Nanobody substitutions against an LmbE family protein

The target is an LmbE family protein from Actinomycetes.

Target sequence: MAAQLLPIPTDWQTALVLVAHPDDPEYGMAAAVARWTGEGRRVVYALASSGERGIEGLSPAECGPLREAEQRASASIVGVDEVEFWGFPDSDIRNVPELRAKIAETVERFRPQVIVSLFGGPEWAPGMPNQRDHMEFAAAVLDAYDALESPPPWLFENGPAATHGVDVEDQIDTAVHALAAHDRYLSVLDPDTPVLDQARAQIEMATAPRTDDPHGHVAGFELKRGHTG

Starting nanobody, numbered sequentially from its first residue: EVQLVESGGGLVQPGGSLRLSCAASGYTIGISTMGWYRQAPGKGREFVAAISRDGSTKYADSVKGRFTISRDNSKNTVYLQMNSLRAEDTAVYYCAANEDRLGGGVYWGQGTQVTVSS

Predicted complex (target, then binder):
């Protein structure tokens, strides 16, 4: 039943990925991004924060630039040349007019046909809560989108209730390396597991086949706004 | 390959106890929220228990006080101790892993059958 995901539309050139923190694109989106850029499309990353509170033992002033560098290295691996960091506070992202204005300004500047953002619901599954920064940011993206005069045709979230999919079988290794580019972050997160092994485990879980065919790796997206949705 | 493999299910009398195990391979459970879910014939999958990365636990109301979720990160294993079992606990029990960052999603195990015969 759930194996019948619709294909992502193909009649577009520019996608804007709107996320909260470094590594957000890598877990569920980077395989699809690698496919899109490999097909000659333009993908832009915009991040609300620099993840500056994300490494135990580093001050925000030390951590922010480090994680920005990791995100840029990751983006380069998947063919993304344009990465922005907006300077909103990590661990305290709020759906406020300033954030909504930044989203709107960025959408108007890049004029994407596709927006991809992070999951904003309260739980990934019952008992498995979503983080507050993600819920606040996703709400801001939806509110900003709804206020646009000429919104992009499609807005997707990467989350548990996928309606559309991208076949990513050929992009798994690229996505693994893109996540592994967050070298310092992952080495602190799980010091006992080599960074590349951590990355492979996470990408395999995020793109797991939806059928019993072991070669059916898929990146899933939920259409939140726009055509046919 | 990432696998979550449940074991410890079986047939038990009402009032009995079982301990389910979920052994993970290719994945480190200590960095995730781990959970147990169950699905009875003809019903949807329902939440049973979860344990977050920091050790905090949550339980469905129907099992609170009877079931205990725990983890042993050194064995890469999560457990569900089920006491005072009732016929309505009969179901296939699934282990699940969730990374709380974007794109982690929920990964499910194969399931193990628990049957409580009255």
């Amino acid at each position: 039943m759930a194996a019948q995901l619709l294909p992502i539309p193909t009649d577009w050139q520019t996608a804007l990925v709107l996320v909260a923190h470094p590594d957000d694109p890598e877990y569920g989106m980077a395989a699809a991004v690698a496919r899109w850029t490999g097909e000659g499309r333009r993908v832009v990353y915009a991040l609300a924060s620099s993840g500056e509170r994300g490494i135990e033992g580093l001050s925000p002033a030390e951590c922010g630039p480090l994680r920005e560098a990791e995100q840029r290295a990751s983006a380069s691996i998947v063919g993304v040349d344009e990465v922005e960091f907006w300077g909103f506070p990590d661990s305290d992202i709020r759906n406020v007019p300033e954030l909504r204005a930044k989203i709107a300004e960025t959408v108007e500047r890049f004029r994407p046909q596709v927006i991809v953002s992070l999951f904003g619901g309260p739980e990934w599954a019952p008992g498995m809560p979503n983080q507050r920064d993600h819920m606040e940011f996703a709400a801001a993206v939806l509110d900003a989108y709804d206020a646009l005069e000429s919104p992009p045709p499609w807005l997707f979230e990467n989350g548990p209730a996928a309606t559309h999919g991208v076949d990513v079988e050929d992009q798994i290794d690229t996505a693994v390396h893109a996540l592994a580019a967050h070298d310092r972050y992952l080495s602190v997160l799980d010091p006992d597991t080599p960074v590349l092994d951590q990355a492979r485990a996470q990408i395999e879980m995020a793109t797991a086949p939806r059928t019993d065919d072991p070669h059916g790796h898929v990146a899933g997206f939920e259409l939140k706004r726009g055509h046919t949705g | 390959e990432v696998q979550l493999v449940e074991s410890g299910g079986g047939l038990v009398q009402p009032g009995g106890s079982l301990r389910l195990s979920c052994a993970a391979s290719g994945y480190t459970i200590g960095i995730s929220t781990m959970g147990w879910y169950r699905q009875a014939p003809g019903k949807g999958r329902e939440f049973v228990a979860a344990i977050s990365r920091d050790g905090s636990t949550k339980y469905a109301d129907s099992v609170k006080g009877r079931f205990t979720i725990s983890r042993d990160n050194s064995k890469n294993t999560v457990y569900l101790q089920m006491n005072s079992l009732r016929a309505e606990d009969t179901a296939v029990y699934y282990c699940a892993a969730n990374e709380d960052r974007l794109g982690g999603g929920v990964y499910w195990g194969q399931g193990t059958q628990v049957t409580v015969s009255s």

Every structure and every binding effect described here is a computer's prediction, not a laboratory measurement.

1. The first mutant carries two substitutions in CDR3, the third binding loop: alanine in place of Arg101 and glutamine in place of Gly105. In the starting design, Arg101 forms a salt bridge with the target's Asp23 and packs against its Tyr185, while Gly105 only grazes the target's Trp124. What is the expected effect of the pair on binding? It is expected to enhance binding, so both substitutions enter the baseline. Ala101 now makes only faint contact with the target, but Gln105 packs against Trp124. Elsewhere, the backbone of the binder's Val2 gains a hydrogen bond to the target's Glu204, and the binder's Tyr37 packs on Ala125. The new contacts may outweigh the lost salt bridge, though the two substitutions arrive together and neither can be credited alone.

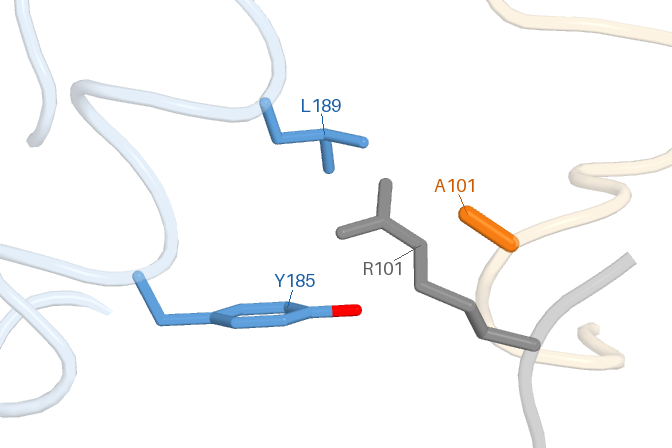
Alanine (orange) in place of Arg101 (gray), with the target's Tyr185 and Leu189 in blue. Throughout, dashed lines are the polar contacts of just the one model drawn; the text counts only contacts that most of the models share.

2. Gly103 also sits in CDR3, where it lightly touches the target's Trp124. The next mutant has asparagine in place of Gly103. Would that help or hurt the interaction with the target? It is predicted to hurt, and badly, so the baseline stays as it is. The model finds no placement of this mutant that can be trusted, which leaves no new contacts to read. Glycine has no side chain, so one plausible reason is that asparagine brings bulk, or a loss of loop flexibility, that this spot does not tolerate.

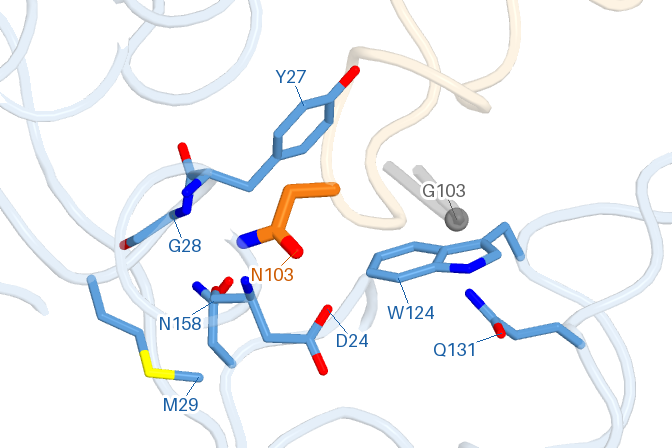
Asparagine in place of Gly103, with the target's Asp24, Tyr27, Gly28, Met29, Trp124, Gln131 and Asn158.

3. Both chains have a Tyr27. The binder's lies in CDR1, the first binding loop, and packs against the target's Met205. Good or bad for binding: leucine in place of the binder's Tyr27? Bad, by a wide margin, according to the prediction, and the baseline is unchanged. Again the mutant has no dependable modelled position. Leucine is greasy enough to sit beside a methionine, but it is smaller than tyrosine and lacks both the aromatic ring and the hydroxyl, so the loss probably lies in one or more of those features.

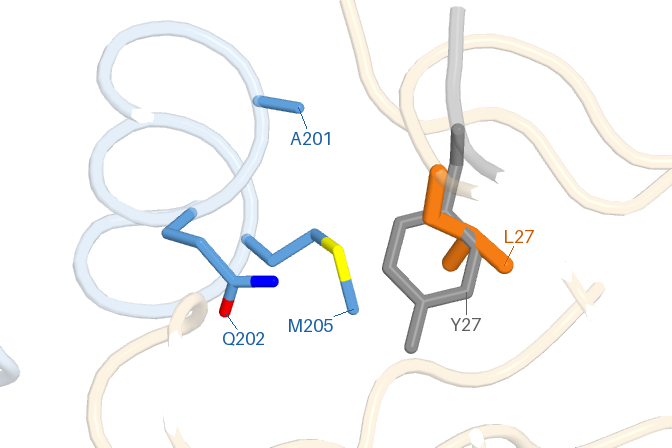
Leucine in place of the binder's Tyr27, with the target's Ala201, Gln202 and Met205.

4. This mutant changes two CDR3 positions: tyrosine in place of Asn98 and serine in place of Gly103. Asn98 packs on the target's Met128, and Gly103 still only brushes Trp124. What should we expect the pair to do to binding? It is expected to diminish binding severely, and the baseline holds. No reliable pose emerges for either new side chain. Serine is small, yet it is still a side chain where glycine has none, and asparagine at 103 alone also fares very poorly. That makes position 103 a suspect, but this mutant cannot separate its effect from that of Tyr98.

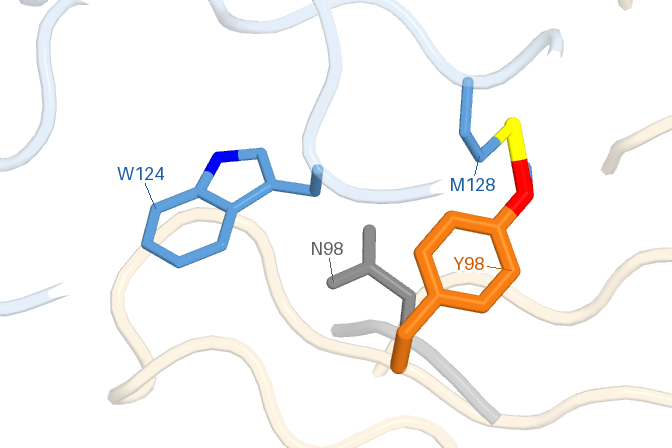
Tyrosine in place of Asn98, with the target's Trp124 and Met128.

5. Here tyrosine in place of Asn98 returns, now paired with tyrosine in place of Ala50. Ala50 is in CDR2, the second binding loop, and barely reaches the target's Gly127; Asn98 packs on Met128 as before. Does this pair help or hurt? It is predicted to hurt, though less drastically than the previous mutant, and it is not carried forward. Tyr98 actually gains contacts, with a hydrogen bond to Trp124 and packing on both Trp124 and Met128. Tyr50 adds only light touches on Gly127 and Pro129. Meanwhile the binder's Thr33 and Val106 lose their packing on Met128, and Val2 loses its backbone hydrogen bond to Glu204. Two bulky rings may be displacing their neighbors, but which one matters more stays open.

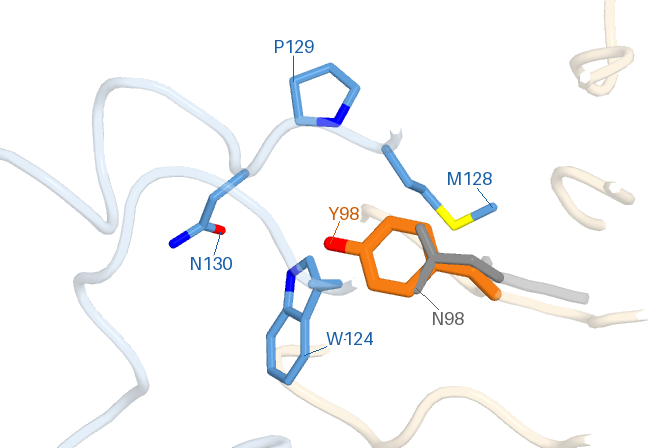
Tyrosine in place of Asn98, with the target's Trp124, Met128, Pro129 and Asn130.

6. Next come valine in place of the binder's Tyr27 and methionine in place of Leu102. Tyr27 packs on the target's Met205; Leu102, in CDR3, packs on the target's Tyr27, Tyr185 and Leu189. Is this pair good or bad for binding? Bad, and strongly so, in the prediction; the baseline does not move. The mutant cannot be placed with confidence. Valine, like leucine before it, lacks tyrosine's ring and hydroxyl, so position 27 is a reasonable suspect. Methionine at 102 is never seen alone here, so its share is unknown.

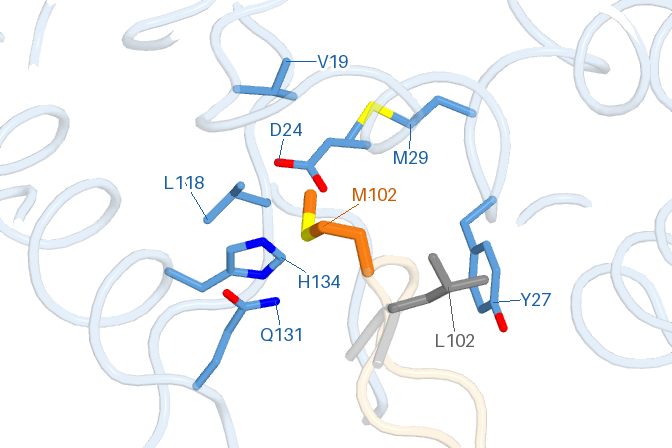
Methionine in place of Leu102, with the target's Val19, Asp24, Tyr27, Met29, Leu118, Gln131 and His134.

7. Leu102 still packs on Tyr27, Tyr185 and Leu189 of the target. What is the expected effect of lysine in place of Leu102? It is expected to enhance binding, and the lysine joins the baseline. Lys102 keeps packing on the target's Tyr27 and Tyr185, adds a hydrogen bond to Tyr185, and forms a salt bridge with Asp23. It also lies near the target's Arg67, a like charge that should be mildly unfavorable. Nearby, the binder's Thr28 now packs on Asp190 and Ile31 on Leu189, while Tyr107 gives up its packing on Ala208. The likely reason is charge: a positive side chain suits an acidic neighbor.

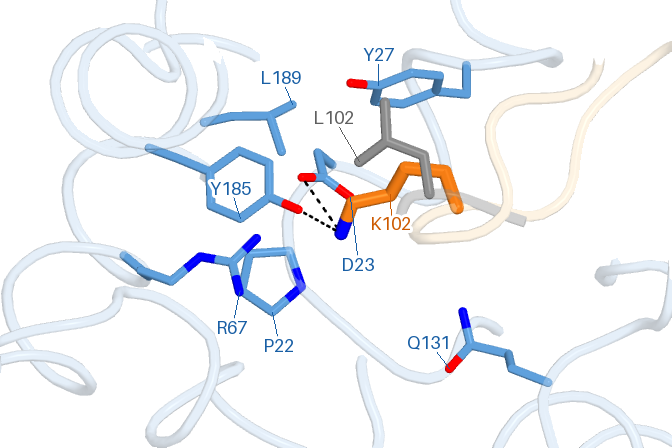
Lysine in place of Leu102, with the target's Pro22, Asp23, Tyr27, Arg67, Gln131, Tyr185 and Leu189.

8. Back in CDR2, Ala50 still makes only slight contact with Gly127. Would methionine in place of Ala50 help or hurt? It is predicted to help, and it is kept in the baseline. Curiously, Met50 itself does little more than graze Gly127 and Pro129. The visible changes are in CDR3: Glu99 packs on the target's Gln202, and the backbones of Asp100 and Ala101 hydrogen-bond to Gln131 and Trp124. Lys102 loses its packing on Asp23. Methionine's own contacts do not explain the gain, and an indirect effect on the loops is only a guess.

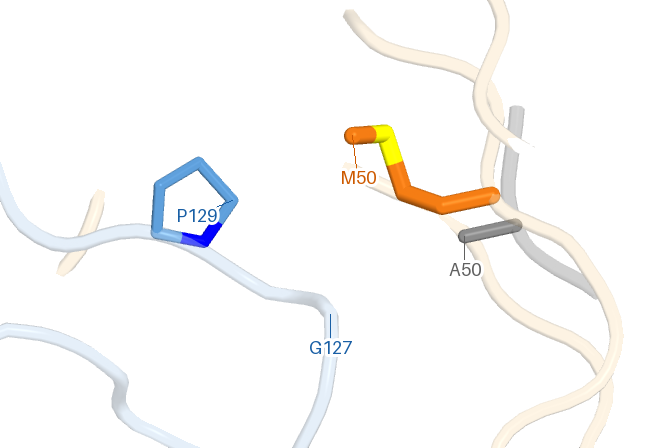
Methionine in place of Ala50, with the target's Gly127 and Pro129.

9. Glu99, in CDR3, packs on the target's Tyr27 and Gln202 and hydrogen-bonds to Gln202. Good or bad for binding: asparagine in place of Glu99? Good, the model predicts, and the baseline takes it up. Asn99 retains the hydrogen bond to Gln202 but not the packing. The backbone of Gly104 gains a hydrogen bond to the target's Asn158, while that of Ala101 loses its bond to Trp124. Perhaps a neutral, shorter side chain is enough to hold Gln202 here, without the cost of burying a charge.

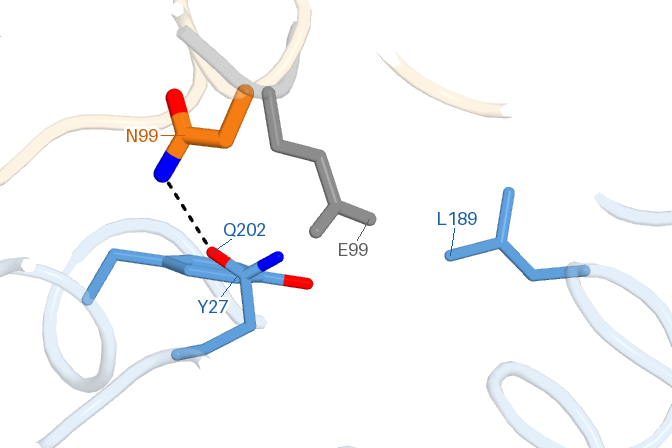
Asparagine in place of Glu99, with the target's Tyr27, Leu189 and Gln202.

10. Gly104 now matters through its backbone, which hydrogen-bonds to the target's Asn158. What might threonine in place of Gly104 do to binding? It is expected to diminish it greatly, so glycine stays. Thr104 makes only weak contact with Gly28, Trp124, Asn158 and Ala206, and the backbone bond to Asn158 is gone. Lys102 picks up a salt bridge with the target's Asp24 but drops its hydrogen bond to Tyr185, and Gln105 loses its hydrogen bonds to the backbones of Met205 and Ala208. The added side chain probably crowds a tight spot.

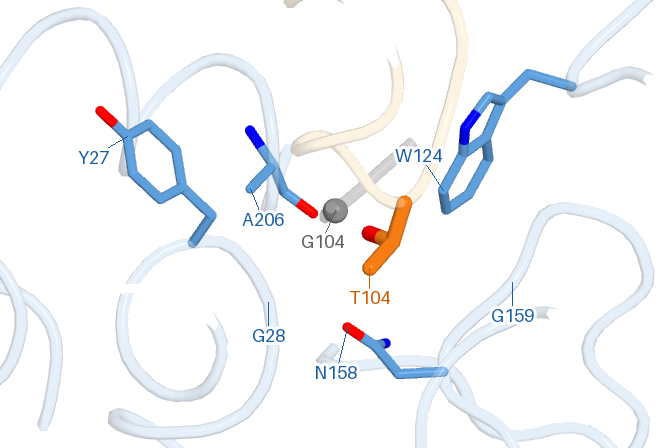
Threonine in place of Gly104, with the target's Tyr27, Gly28, Trp124, Asn158, Gly159 and Ala206.

11. Tyr107, near the end of CDR3, packs on the target's Met205 and Ala208. Does isoleucine in its place help or hurt the interaction? It is predicted to hurt, and the baseline keeps its tyrosine. Ile107 still packs on Met205 but no longer on Ala208. The backbone of Ala101 gains a hydrogen bond to Gln131, yet Val2 loses its packing on Ala201 and its backbone bond to Glu204, and Thr28 loses its hydrogen bond to Asp190. The smaller, non-aromatic side chain likely covers less of this surface.

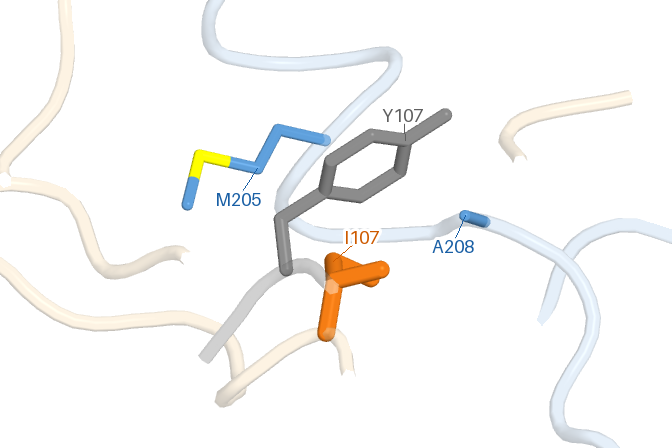
Isoleucine in place of Tyr107, with the target's Met205 and Ala208.

12. Gln105 has become a busy residue: its side chain hydrogen-bonds to the backbones of the target's Met205, Ala206 and Ala208 and to Arg210, and it packs on Ala206. Is leucine in place of Gln105 good or bad for binding? Bad, by the prediction, and it is set aside. Leu105 packs on Pro160 instead. Asn98 loses its packing on Trp124, Ala101 its packing on Asn130, and Lys102 its hydrogen bond to Tyr185. The simplest reading is that leucine, close in size but nonpolar, cannot make glutamine's hydrogen bonds.

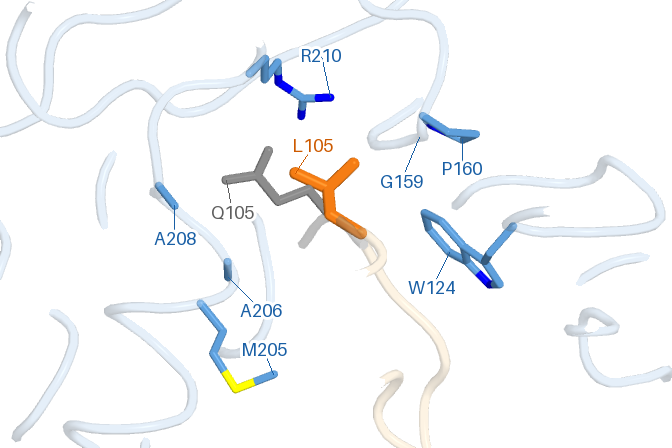
Leucine in place of Gln105, with the target's Trp124, Gly159, Pro160, Met205, Ala206, Ala208 and Arg210.

13. Gly103 now lies lightly against the target's Tyr27, Gly28, Trp124 and Asn158. What is the likely effect of tyrosine in place of Gly103? A large loss of binding is expected, and the baseline remains. Tyr103 does find something to pack on, the target's Met205. But the backbone of Gly104 loses its bond to Asn158, and Gln105 its packing on Ala206. As with the other side chains tried here, added bulk seems a likely culprit.

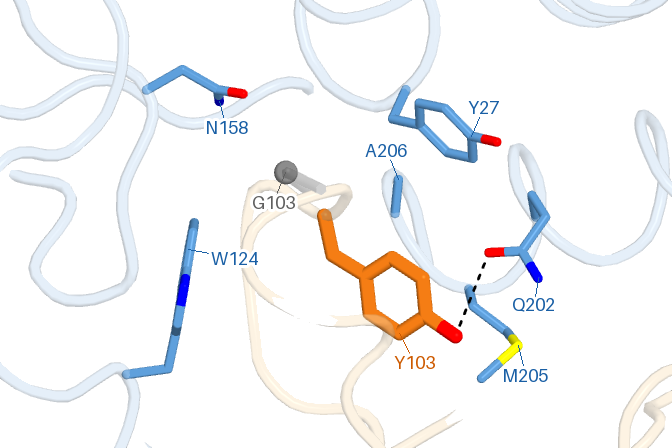
Tyrosine in place of Gly103, with the target's Tyr27, Trp124, Asn158, Gln202, Met205 and Ala206.

14. Val106, in CDR3, packs on the target's Trp124 and Met128. Would phenylalanine in place of Val106 help or hurt? It is predicted to hurt badly, and valine stays. Phe106 keeps both contacts and adds Ala125, yet Asn98 loses its packing on Trp124 and Met128, and the backbone of Gly104 loses its bond to Asn158. The larger ring may gain its own contacts at its neighbors' expense.

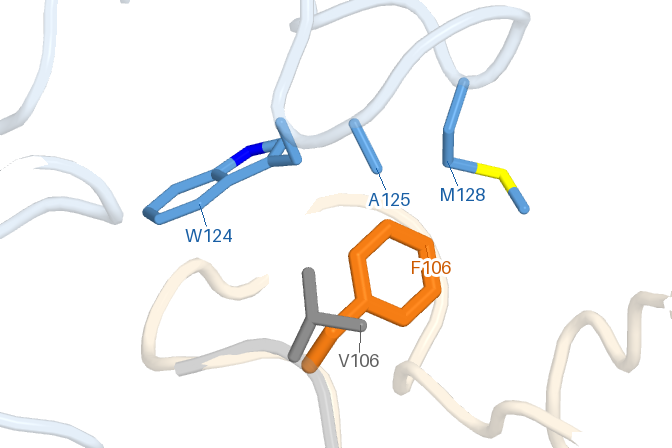
Phenylalanine in place of Val106, with the target's Trp124, Ala125 and Met128.

15. Ala96, at the base of CDR3, barely meets the target's Met128. Good or bad: serine in place of Ala96? Bad, and by a large margin, in the prediction, so alanine remains. Ser96 has no lasting contact with the target. Arg53 gains packing on Leu189, Lys58 a hydrogen bond to the backbone of Gly127, and Asn99 packing on Met205. Against that, Val2 loses its packing on Ala201 and its backbone bond to Glu204, and Thr28 its hydrogen bond to Asp190. These shifts do not clearly explain so large a drop for so small a change.

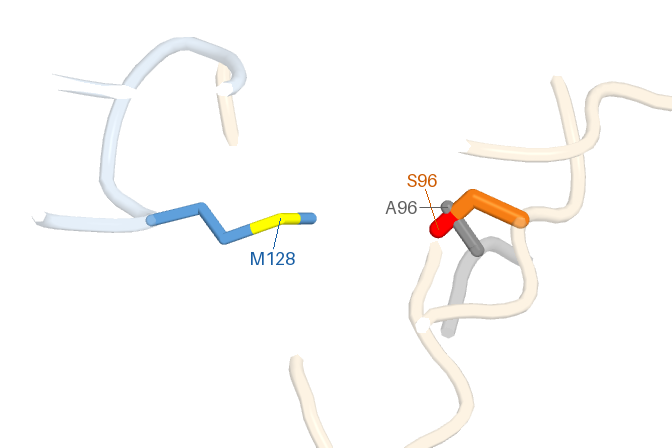
Serine in place of Ala96, with the target's Met128.

The best design is therefore the baseline after the asparagine at 99. It carries methionine at 50, asparagine at 99, alanine at 101, lysine at 102 and glutamine at 105, and is predicted to bind far better than the starting nanobody.

Final nanobody: EVQLVESGGGLVQPGGSLRLSCAASGYTIGISTMGWYRQAPGKGREFVAMISRDGSTKYADSVKGRFTISRDNSKNTVYLQMNSLRAEDTAVYYCAANNDAKGGQVYWGQGTQVTVSS

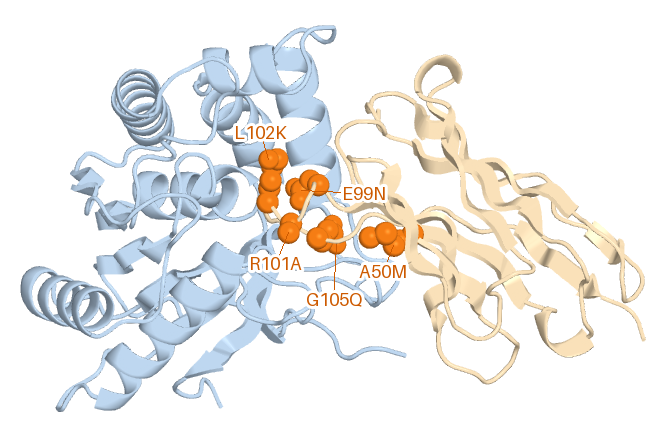
The whole final complex, with the target in pale blue, the binder in pale orange, and the side chains that differ from the start as orange spheres.

What does this target seem to want from a binder? The predictions favor a CDR3 that mixes polar reach with compactness. Position 105 calls for a side chain that can hydrogen-bond to the target's backbone around Met205 to Ala208; glutamine does this and leucine cannot. Position 102 favors lysine over leucine. Its salt bridge with Asp23 is absent from the final model, but its hydrogen bond to Tyr185 and packing on the target's Tyr27 remain. At 99, a neutral asparagine that holds Gln202 is preferred to glutamate.

Aromatic side chains suit the binder's positions 27 and 107, beside Met205, where the aliphatic replacements tried are all in losing mutants, although valine at 27 is tested only with a partner. Valine suits 106, against Trp124 and Met128. Methionine is favored at 50, for reasons the contacts leave unclear, and so is alanine at 96.

Glycine looks best left alone at 103 and 104. Every side chain tried there is in a mutant predicted to do far worse, though serine at 103 is seen only in a pair. Avoid, too, judging a substitution by its own new contacts: tyrosine at 103 and phenylalanine at 106 both gain packing while their neighbors lose contacts. Some questions stay open, since alanine at 101 and tyrosine at 98 are never tested alone.